# Mutating an antibody against a DUF3168 domain-containing protein

The surface covered by this antibody Fv takes in one face of a helix, the acidic loop and short strand that follow it, and the edges of nearby loops and helices. It belongs to a DUF3168 domain-containing protein.

Target sequence: MLPIAPMPDVELVAIDLLAEVLDDSVTVGSEWPEDLAQHLPVVAVSLGPSGGSAIKAVTANRGLDIDVLAPTKGEARDLAALVSAHLIAAQGTKRPGAQIYGVDETSFIWLPDPVTNIPRYVLVMSMVVRPA

Starting binder: VH: QVQLQQSDAELVKPGASVKISCKASGYTFTDRSIHWVKQKPEQGLEWIGYINLKYGRTKYNEKFKGKATLTADKSSSTAYMQLNSLTSEDSAVYFCKMGKRGYWGQGTTLTVSS VL: DIVMTQSQKFMSTSLGNRVSVTCKASQNVGRLLAWFQQKPGQSPKTLIYSATRRASGVPDRFTGSGSGTDFTLTINNVQSEDLAEYFCQQTHLPPRTFGGGTKLEIK

This is the structural model for those sequences.
Amino acid sequence: MLPIAPMPDVELVAIDLLAEVLDDSVTVGSEWPEDLAQHLPVVAVSLGPSGGSAIKAVTANRGLDIDVLAPTKGEARDLAALVSAHLIAAQGTKRPGAQIYGVDETSFIWLPDPVTNIPRYVLVMSMVVRPA
Amino acid sequence: QVQLQQSDAELVKPGASVKISCKASGYTFTDRSIHWVKQKPEQGLEWIGYINLKYGRTKYNEKFKGKATLTADKSSSTAYMQLNSLTSEDSAVYFCKMGKRGYWGQGTTLTVSS
Amino acid sequence: DIVMTQSQKFMSTSLGNRVSVTCKASQNVGRLLAWFQQKPGQSPKTLIYSATRRASGVPDRFTGSGSGTDFTLTINNVQSEDLAEYFCQQTHLPPRTFGGGTKLEIK
Repeated sequence: MLPIAPMPDVELVAIDLLAEVLDDSVTVGSEWPEDLAQHLPVVAVSLGPSGGSAIKAVTANRGLDIDVLAPTKGEARDLAALVSAHLIAAQGTKRPGAQIYGVDETSFIWLPDPVTNIPRYVLVMSMVVRPA
Repeated sequence: QVQLQQSDAELVKPGASVKISCKASGYTFTDRSIHWVKQKPEQGLEWIGYINLKYGRTKYNEKFKGKATLTADKSSSTAYMQLNSLTSEDSAVYFCKMGKRGYWGQGTTLTVSS
Repeated sequence: DIVMTQSQKFMSTSLGNRVSVTCKASQNVGRLLAWFQQKPGQSPKTLIYSATRRASGVPDRFTGSGSGTDFTLTINNVQSEDLAEYFCQQTHLPPRTFGGGTKLEIK
């Protein structure tokens, strides 16, 4: 019988991974920082509205909504592509508290912030994890 | 092998400017930002700012805006920090640093003396 | 600015003991925290990044723990070469502030 453990915090897992692999000039977090324009480029990771179990009581399938904001569209696009690539490359790896089984990009959309017009790409990623 | 080689120690008079260099080798220079850190004896470490080499974008600790100017020369893989209007409070060891895993330059000692 | 506090400025210990250096952030930084060792006259050396991960070449007697606002660097089986000052730094938001440092003395 496996020990009882809650499913991993995939926001933290993704934020930790992205902060490790992205350049030090990129702000990574679970929220947009105050004074957004002063902290660009920003990668903000949040759980998506969909979630659930891939296999009952063994793994979890989590949606991640990721905002990638930068001073220009080109920078935002390049950074978004890099974010997706690093998350997908994490398939089959073990992170603190989590084994990652699958990562898929389900959406990659140009969607500038309607209030500020700051360039933004929005990623939707799925991640299958178990406690490790 | 990654290396950050800083310029030699400087002795300068108050009111002058100085430009400290940080030559990088062992990686693609534009792939990583260069950060600058100040250390005075007994006062610990202060983050000055960074320069993003791919886009040329800088970010400064507010305390150092107007004091420090960060630049780079991609052709020589060298980052620079210029310090203006020097006072005795600027006497310190200055480090450049690259990467989260911590490649540090050897430090450049600046002495501002009348 | 995120304030990083190392409440103990000095610590004294004997060879072979276990010591813990603490660091507190004024707001949540997740796991985006580094620990540095600096010996007299030398550049800082990264010990721990991402709160818990040892940098290359760092002995396993150095361990990092914590997330959010409370972080600890633990040195097991203290050796004579561990005489140094230890700093934390948050790497979440600019300015990437450092703690005030903790000087470890070895009796």

Nothing here is measured in an assay: structures and effects on binding are all model predictions. Binder residues carry H: for the heavy chain or L: for the light chain, target residues have no prefix, and numbering is sequential along each chain. Each mutant is made from, and compared with, the template, meaning the best design so far.

## H:R57->N + L:L93->H

If you try H:R57->N + L:L93->H, what predicted outcome for binding do you anticipate?

Result: A large decline. In the template, H:R57 of CDR-H2 rests against P71 and forms a salt bridge with E75, while L:L93 of CDR-L3 only grazes T27, P33 and H39. The mutant cannot be placed reliably on the target. Short, neutral asparagine may fail to reach E75, but either mutation could be responsible.

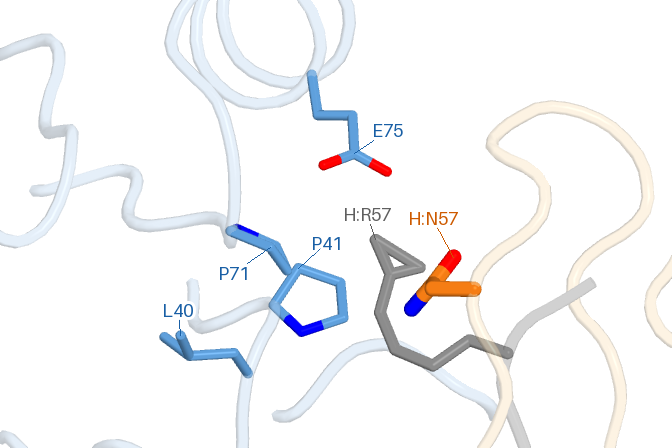
H:R57->N near target L40, P41, P71 and E75, with the old side chain gray, the new one orange and target residues blue. The close-ups each come from a single predicted structure, whose polar contacts are dashed; the text follows the consensus of the predictions, so the two can differ.

## L:H92->K

Is L:H92->K predicted to improve on the template?

Result: No, it is roughly equal. The CDR-L3 histidine hydrogen-bonds to the backbone of V28 in the target's strand, whereas lysine merely brushes T27. That bond appears dispensable.

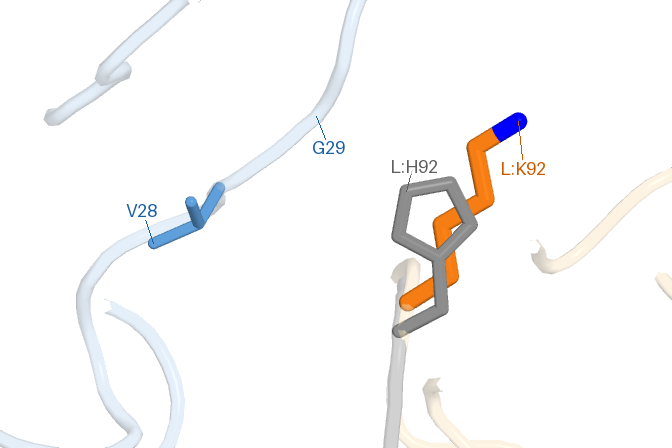
L:H92->K beside target V28 and G29.

## H:S33->R

Is H:S33->R expected to outperform the template at binding?

Result: No, it underperforms badly. H:S33 in CDR-H1 hydrogen-bonds to D23 through both its backbone and its hydroxyl. With arginine, no dependable binding arrangement emerges. A positive charge looks suited to this acidic loop, so the likely problem is fitting a long side chain where a small one sits snugly.

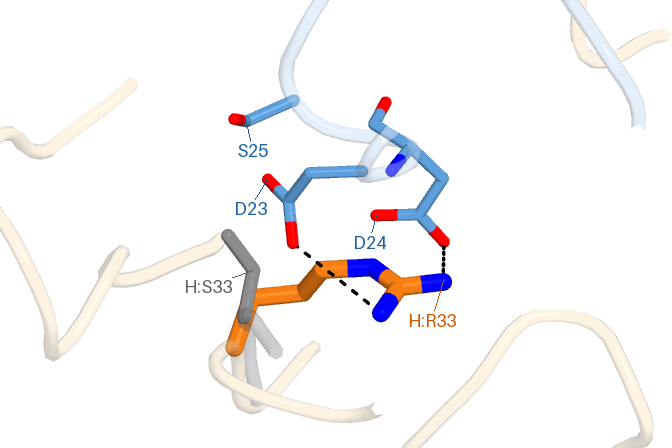
H:S33->R beside target D23, D24 and S25.

## L:V29->I

In predicted binding, is L:V29->I an improvement or a regression?

Result: Neither; it performs on par. This CDR-L1 position makes no lasting contact with the target as valine or isoleucine. Elsewhere, H:K100 gains a hydrogen bond to the L22 backbone, without evident benefit.

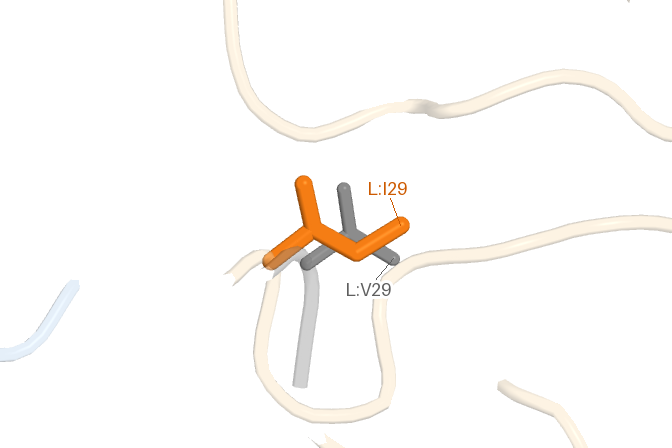
L:V29->I, with no target residue close enough to draw.

## H:S33->R + L:S50->K

What would you expect the model to predict for H:S33->R + L:S50->K?

Result: A steep decline. The template has H:S33 bonded to D23 and L:S50, in CDR-L2, just within reach of D16. The mutant's position on the target is uncertain. H:S33->R does this much damage alone, so we learn only that the lysine fails to rescue it.

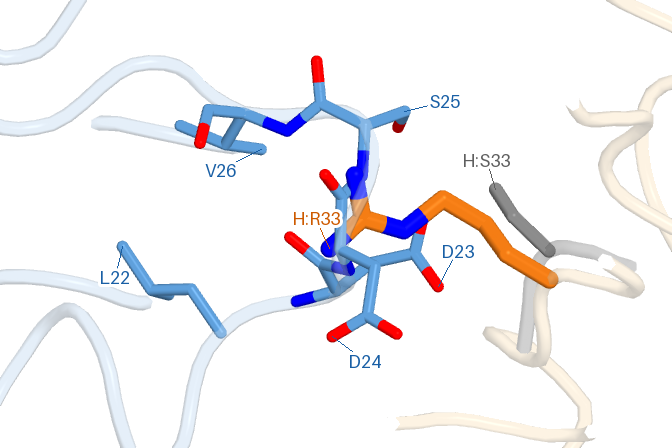
H:S33->R, with the mutant laid onto the template's pose, near target L22, D23, D24, S25 and V26.

## L:R96->K

Does the model rate L:R96->K as an improvement on the template?

Result: No, the two are about level. L:R96 in CDR-L3 lies against D24, forms a salt bridge with it and hydrogen-bonds to its backbone. Lysine retains the positive charge but keeps only the backbone bond, suggesting that this salt bridge is not essential.

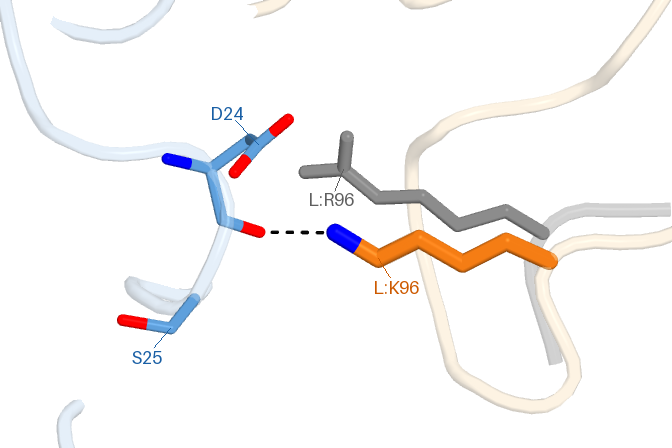
L:R96->K beside target D24 and S25.

## H:T28->S + H:D31->E

Does H:T28->S + H:D31->E outperform the template in predicted binding?

Result: No, they perform alike. Both are conservative changes in CDR-H1. H:28 stays clear of the target, and H:31 only skims D23 with either acid, so there is little to gain or lose. The bond from H:K100 to the L22 backbone appears again.

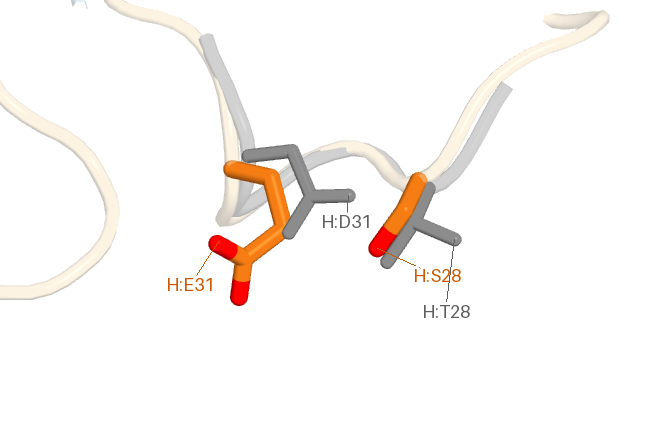
H:T28->S + H:D31->E, with no target residue near enough to show.

## H:S33->H + L:R31->V

Is H:S33->H + L:R31->V a predicted improvement or regression?

Result: A severe regression. The mutations replace the serine bonded to D23 and a CDR-L1 arginine lying against helix residues L12 and D16. The model finds no convincing placement. Crowding at H:33 would fit the earlier arginine result, although the valine may also contribute.

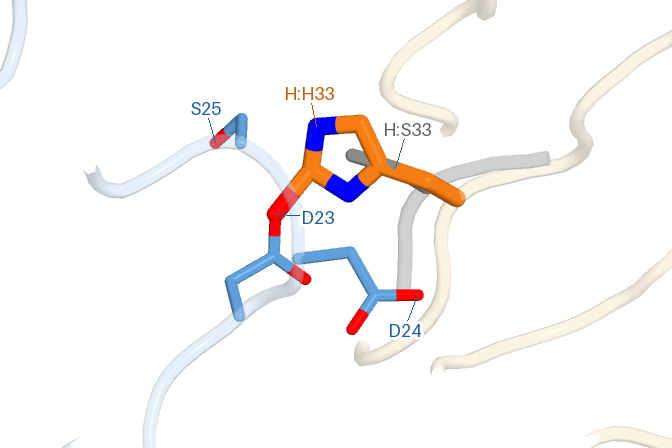
H:S33->H beside target D23, D24 and S25.

## L:R31->I + L:R96->Q

If you try L:R31->I + L:R96->Q, how do you expect predicted binding to change?

Result: It declines. Isoleucine keeps the contact with D16 but loses L12. Glutamine keeps the bond to the D24 backbone but loses the salt bridge and close contact. L:H92 also releases V28, while H:Y55 gains a hydrogen bond to D78 and the H:K100 backbone one to D24.

Since lysine at L:96 gives up the same contacts harmlessly, the cost may come from losing positive charge against an acidic surface, or from the change at L:31.

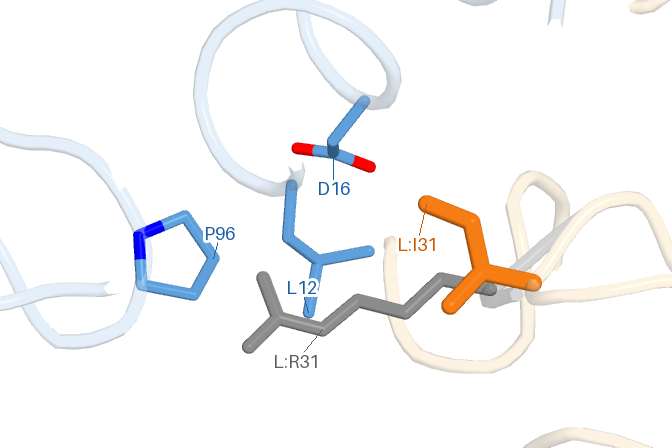
L:R31->I near target L12, D16 and P96.

## H:S33->D + L:S50->R

Is H:S33->D + L:S50->R predicted to be a step up from the template?

Result: No, a long step backward. Aspartate trades the serine's bonds to D23 for bonds to the D24 and S25 backbone, and brings negative charge close to D23 and D24. L:R50 reaches across D16, A19 and E20, forming salt bridges with the acids but approaching the positive R95. Contacts from H:H35 to D24, H:Y55 to E75 and H:K100 to A19 disappear as H:K100 picks up L22 and D23.

Repulsion at the acidic loop plausibly outweighs the new salt bridges, though neither mutation is tested alone.

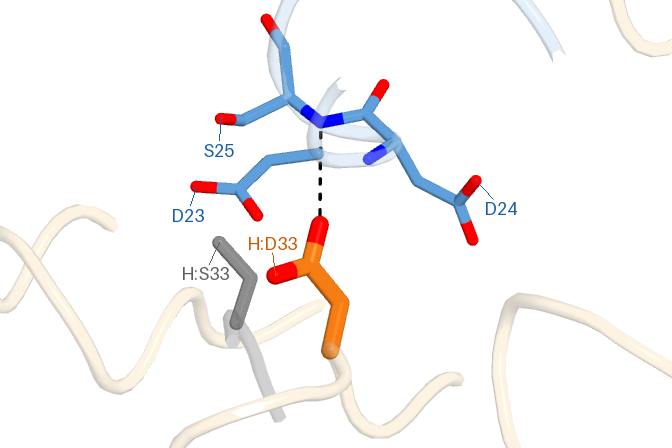
H:S33->D beside target D23, D24 and S25.

## H:G56->D + H:R57->L

Is H:G56->D + H:R57->L computed to outperform the template?

Result: No, it falls far short, with no trustworthy placement on the target. H:G56 has no steady contact, but glycine may help CDR-H2 turn. Leucine cannot reproduce the salt bridge from H:R57 to E75, and the added aspartate could repel that acid. The individual effects remain unresolved.

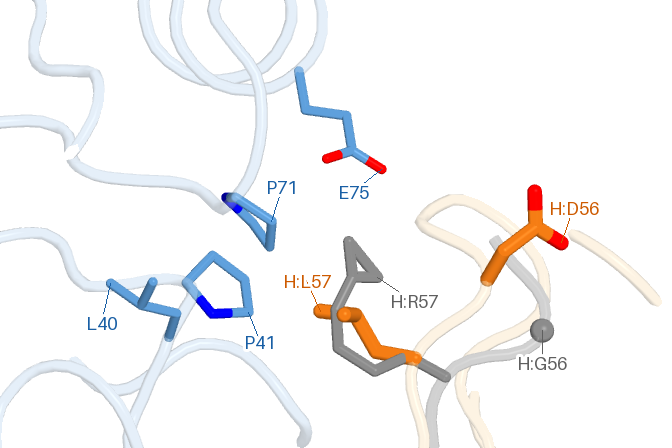
H:G56->D + H:R57->L near target L40, P41, P71 and E75.

## H:N52->Y + L:H92->Y

For modelled binding, is H:N52->Y + L:H92->Y an improvement or a regression?

Result: An improvement, and this mutant becomes the template. In CDR-H2, hydrogen bonds from H:N52 to D23 and S25 give way to a ring resting on D23. L:Y92 likewise exchanges the V28 backbone bond for contact along T27 and V28. H:Y50 loses its bond to the S25 backbone, but H:K59 now bonds to the L40 backbone, the H:K100 backbone bonds to D24, and L:L93 settles against P33.

Broad aromatic contact may be worth more here than the lost hydrogen bonds, although neither tyrosine can be credited separately.

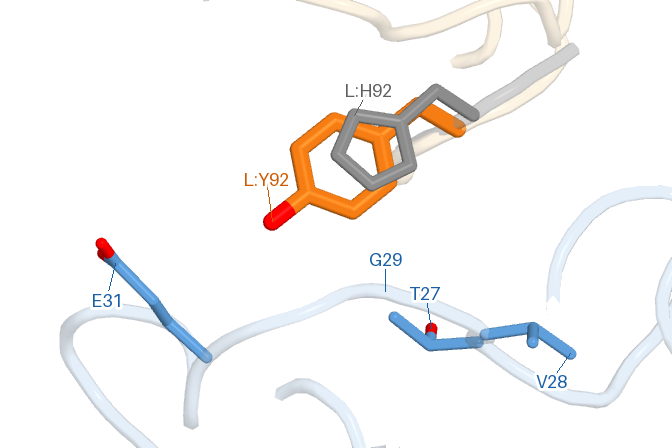
L:H92->Y near target T27, V28, G29 and E31.

## L:G30->Y

What predicted outcome do you anticipate from L:G30->Y?

Result: An improvement, carried forward as the new template. Glycine at this CDR-L1 position offers the target no steady contact. Tyrosine lies against I15, G29 and S30 and hydrogen-bonds to both the backbone and side chain of S30, while L:L32 regains contact with A19. The gain belongs to this one mutation, probably because the ring covers unused surface and the hydroxyl finds polar partners.

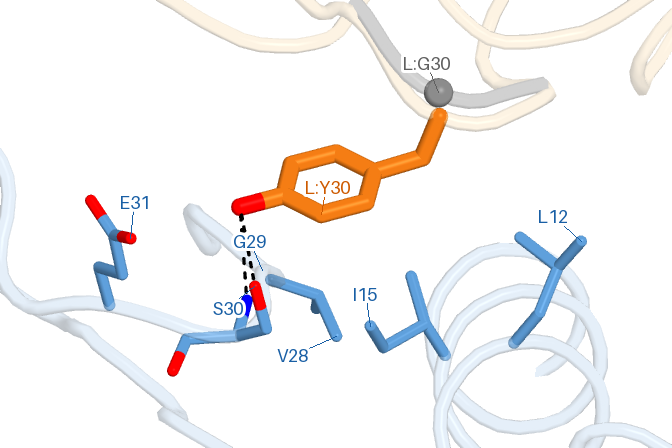
L:G30->Y among target L12, I15, V28, G29, S30 and E31.

## L:L32->Q + L:R96->K

Is L:L32->Q + L:R96->K predicted to better the template?

Result: Yes, it improves and becomes the template. Glutamine in CDR-L1 preserves leucine's contact with A19 and adds a hydrogen bond to the V28 backbone. L:R96 by now only bonds to the D24 backbone, as does its replacement. H:R57 gains a bond to S25 and contact with P41, while H:R101 loses its salt bridge to E20 and L:L93 leaves T27.

Glutamine is the likelier contributor, since L:R96->K alone makes little difference, but that comparison uses an earlier template.

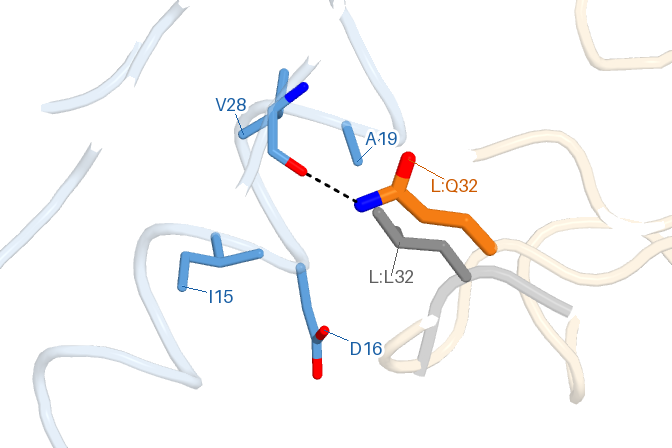
L:L32->Q near target I15, D16, A19 and V28.

## H:R32->H

Is H:R32->H expected to bind better than the template?

Result: No, they perform alike. Either side chain at this CDR-H1 position is only marginally in touch with D23. Other contacts reshuffle with no net benefit: H:Y50 bonds to the S25 backbone, L:S50 meets E20, H:G99 shifts its bond to the D24 backbone, and H:K100 loosens against E20 and D24.

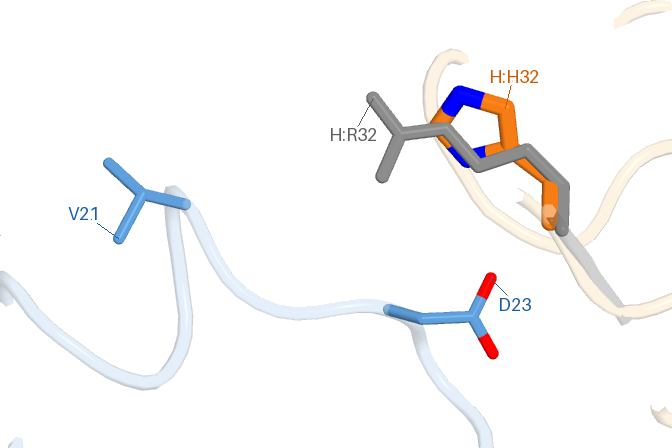
H:R32->H near target V21 and D23.

## H:Y52->L + H:R57->Y

Is H:Y52->L + H:R57->Y an improvement or a regression in predicted binding?

Result: Neither, so the template stays. Leucine gives up the ring's close contact with D23 and only grazes D23 and S25. H:Y57 loses arginine's S25 bond and E75 salt bridge, but spreads over P41, P71 and E75 and hydrogen-bonds to E75. H:Y50 bonds to the S25 backbone, H:K59 meets H39, and H:G99 releases D24.

A gain may be masking a loss. Still, H:57 seems able to do without charge when a long, polar side chain reaches E75.

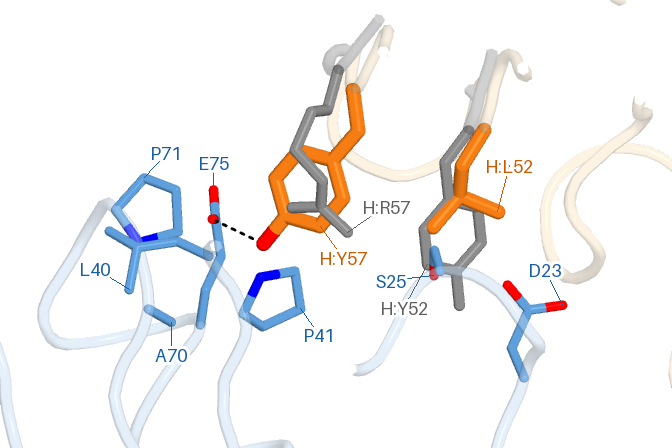
H:Y52->L + H:R57->Y near target D23, S25, L40, P41, A70, P71 and E75.

## The final design

The best design carries H:N52->Y + L:G30->Y + L:L32->Q + L:H92->Y + L:R96->K. It is predicted to bind far better than the starting antibody, and its interface is modelled with confidence.

Final sequence: VH: QVQLQQSDAELVKPGASVKISCKASGYTFTDRSIHWVKQKPEQGLEWIGYIYLKYGRTKYNEKFKGKATLTADKSSSTAYMQLNSLTSEDSAVYFCKMGKRGYWGQGTTLTVSS VL: DIVMTQSQKFMSTSLGNRVSVTCKASQNVYRQLAWFQQKPGQSPKTLIYSATRRASGVPDRFTGSGSGTDFTLTINNVQSEDLAEYFCQQTYLPPKTFGGGTKLEIK

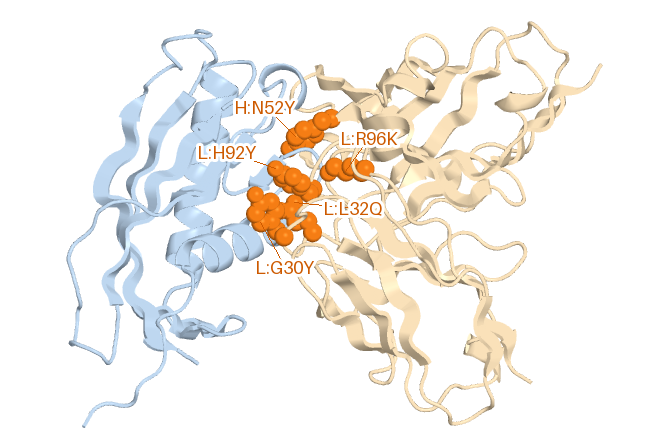
The final complex, with the target pale blue, the binder pale orange and side chains that differ from the start as orange spheres.

## What this target wants

At the acidic D23–D24 loop, the predictions favor a small, neutral hydrogen bonder at H:33, where serine is the only residue that fares well. Around it, H:H35 and H:Y52 lie against the loop, H:K100 forms a salt bridge with D24, and lysine or arginine at L:96 bonds to its backbone.

Along the helix and strand, they favor tyrosine at L:30, the clearest single gain. Tyrosine at L:92 and glutamine at L:32, each introduced with a partner mutation, add contact around V28. L:R31 and L:R53 supply positive charge opposite D16 and E20. Near E75, the predictions favor a long side chain at H:57 that can bond to the acid, such as arginine or perhaps tyrosine.

They argue against bulk or negative charge at H:33 and, from paired mutations only, against shortening H:57 or removing the positive charges at L:31 and L:96 together. Conservative changes at the peripheral H:28, H:31 and L:29, like histidine at H:32, offer little predicted benefit.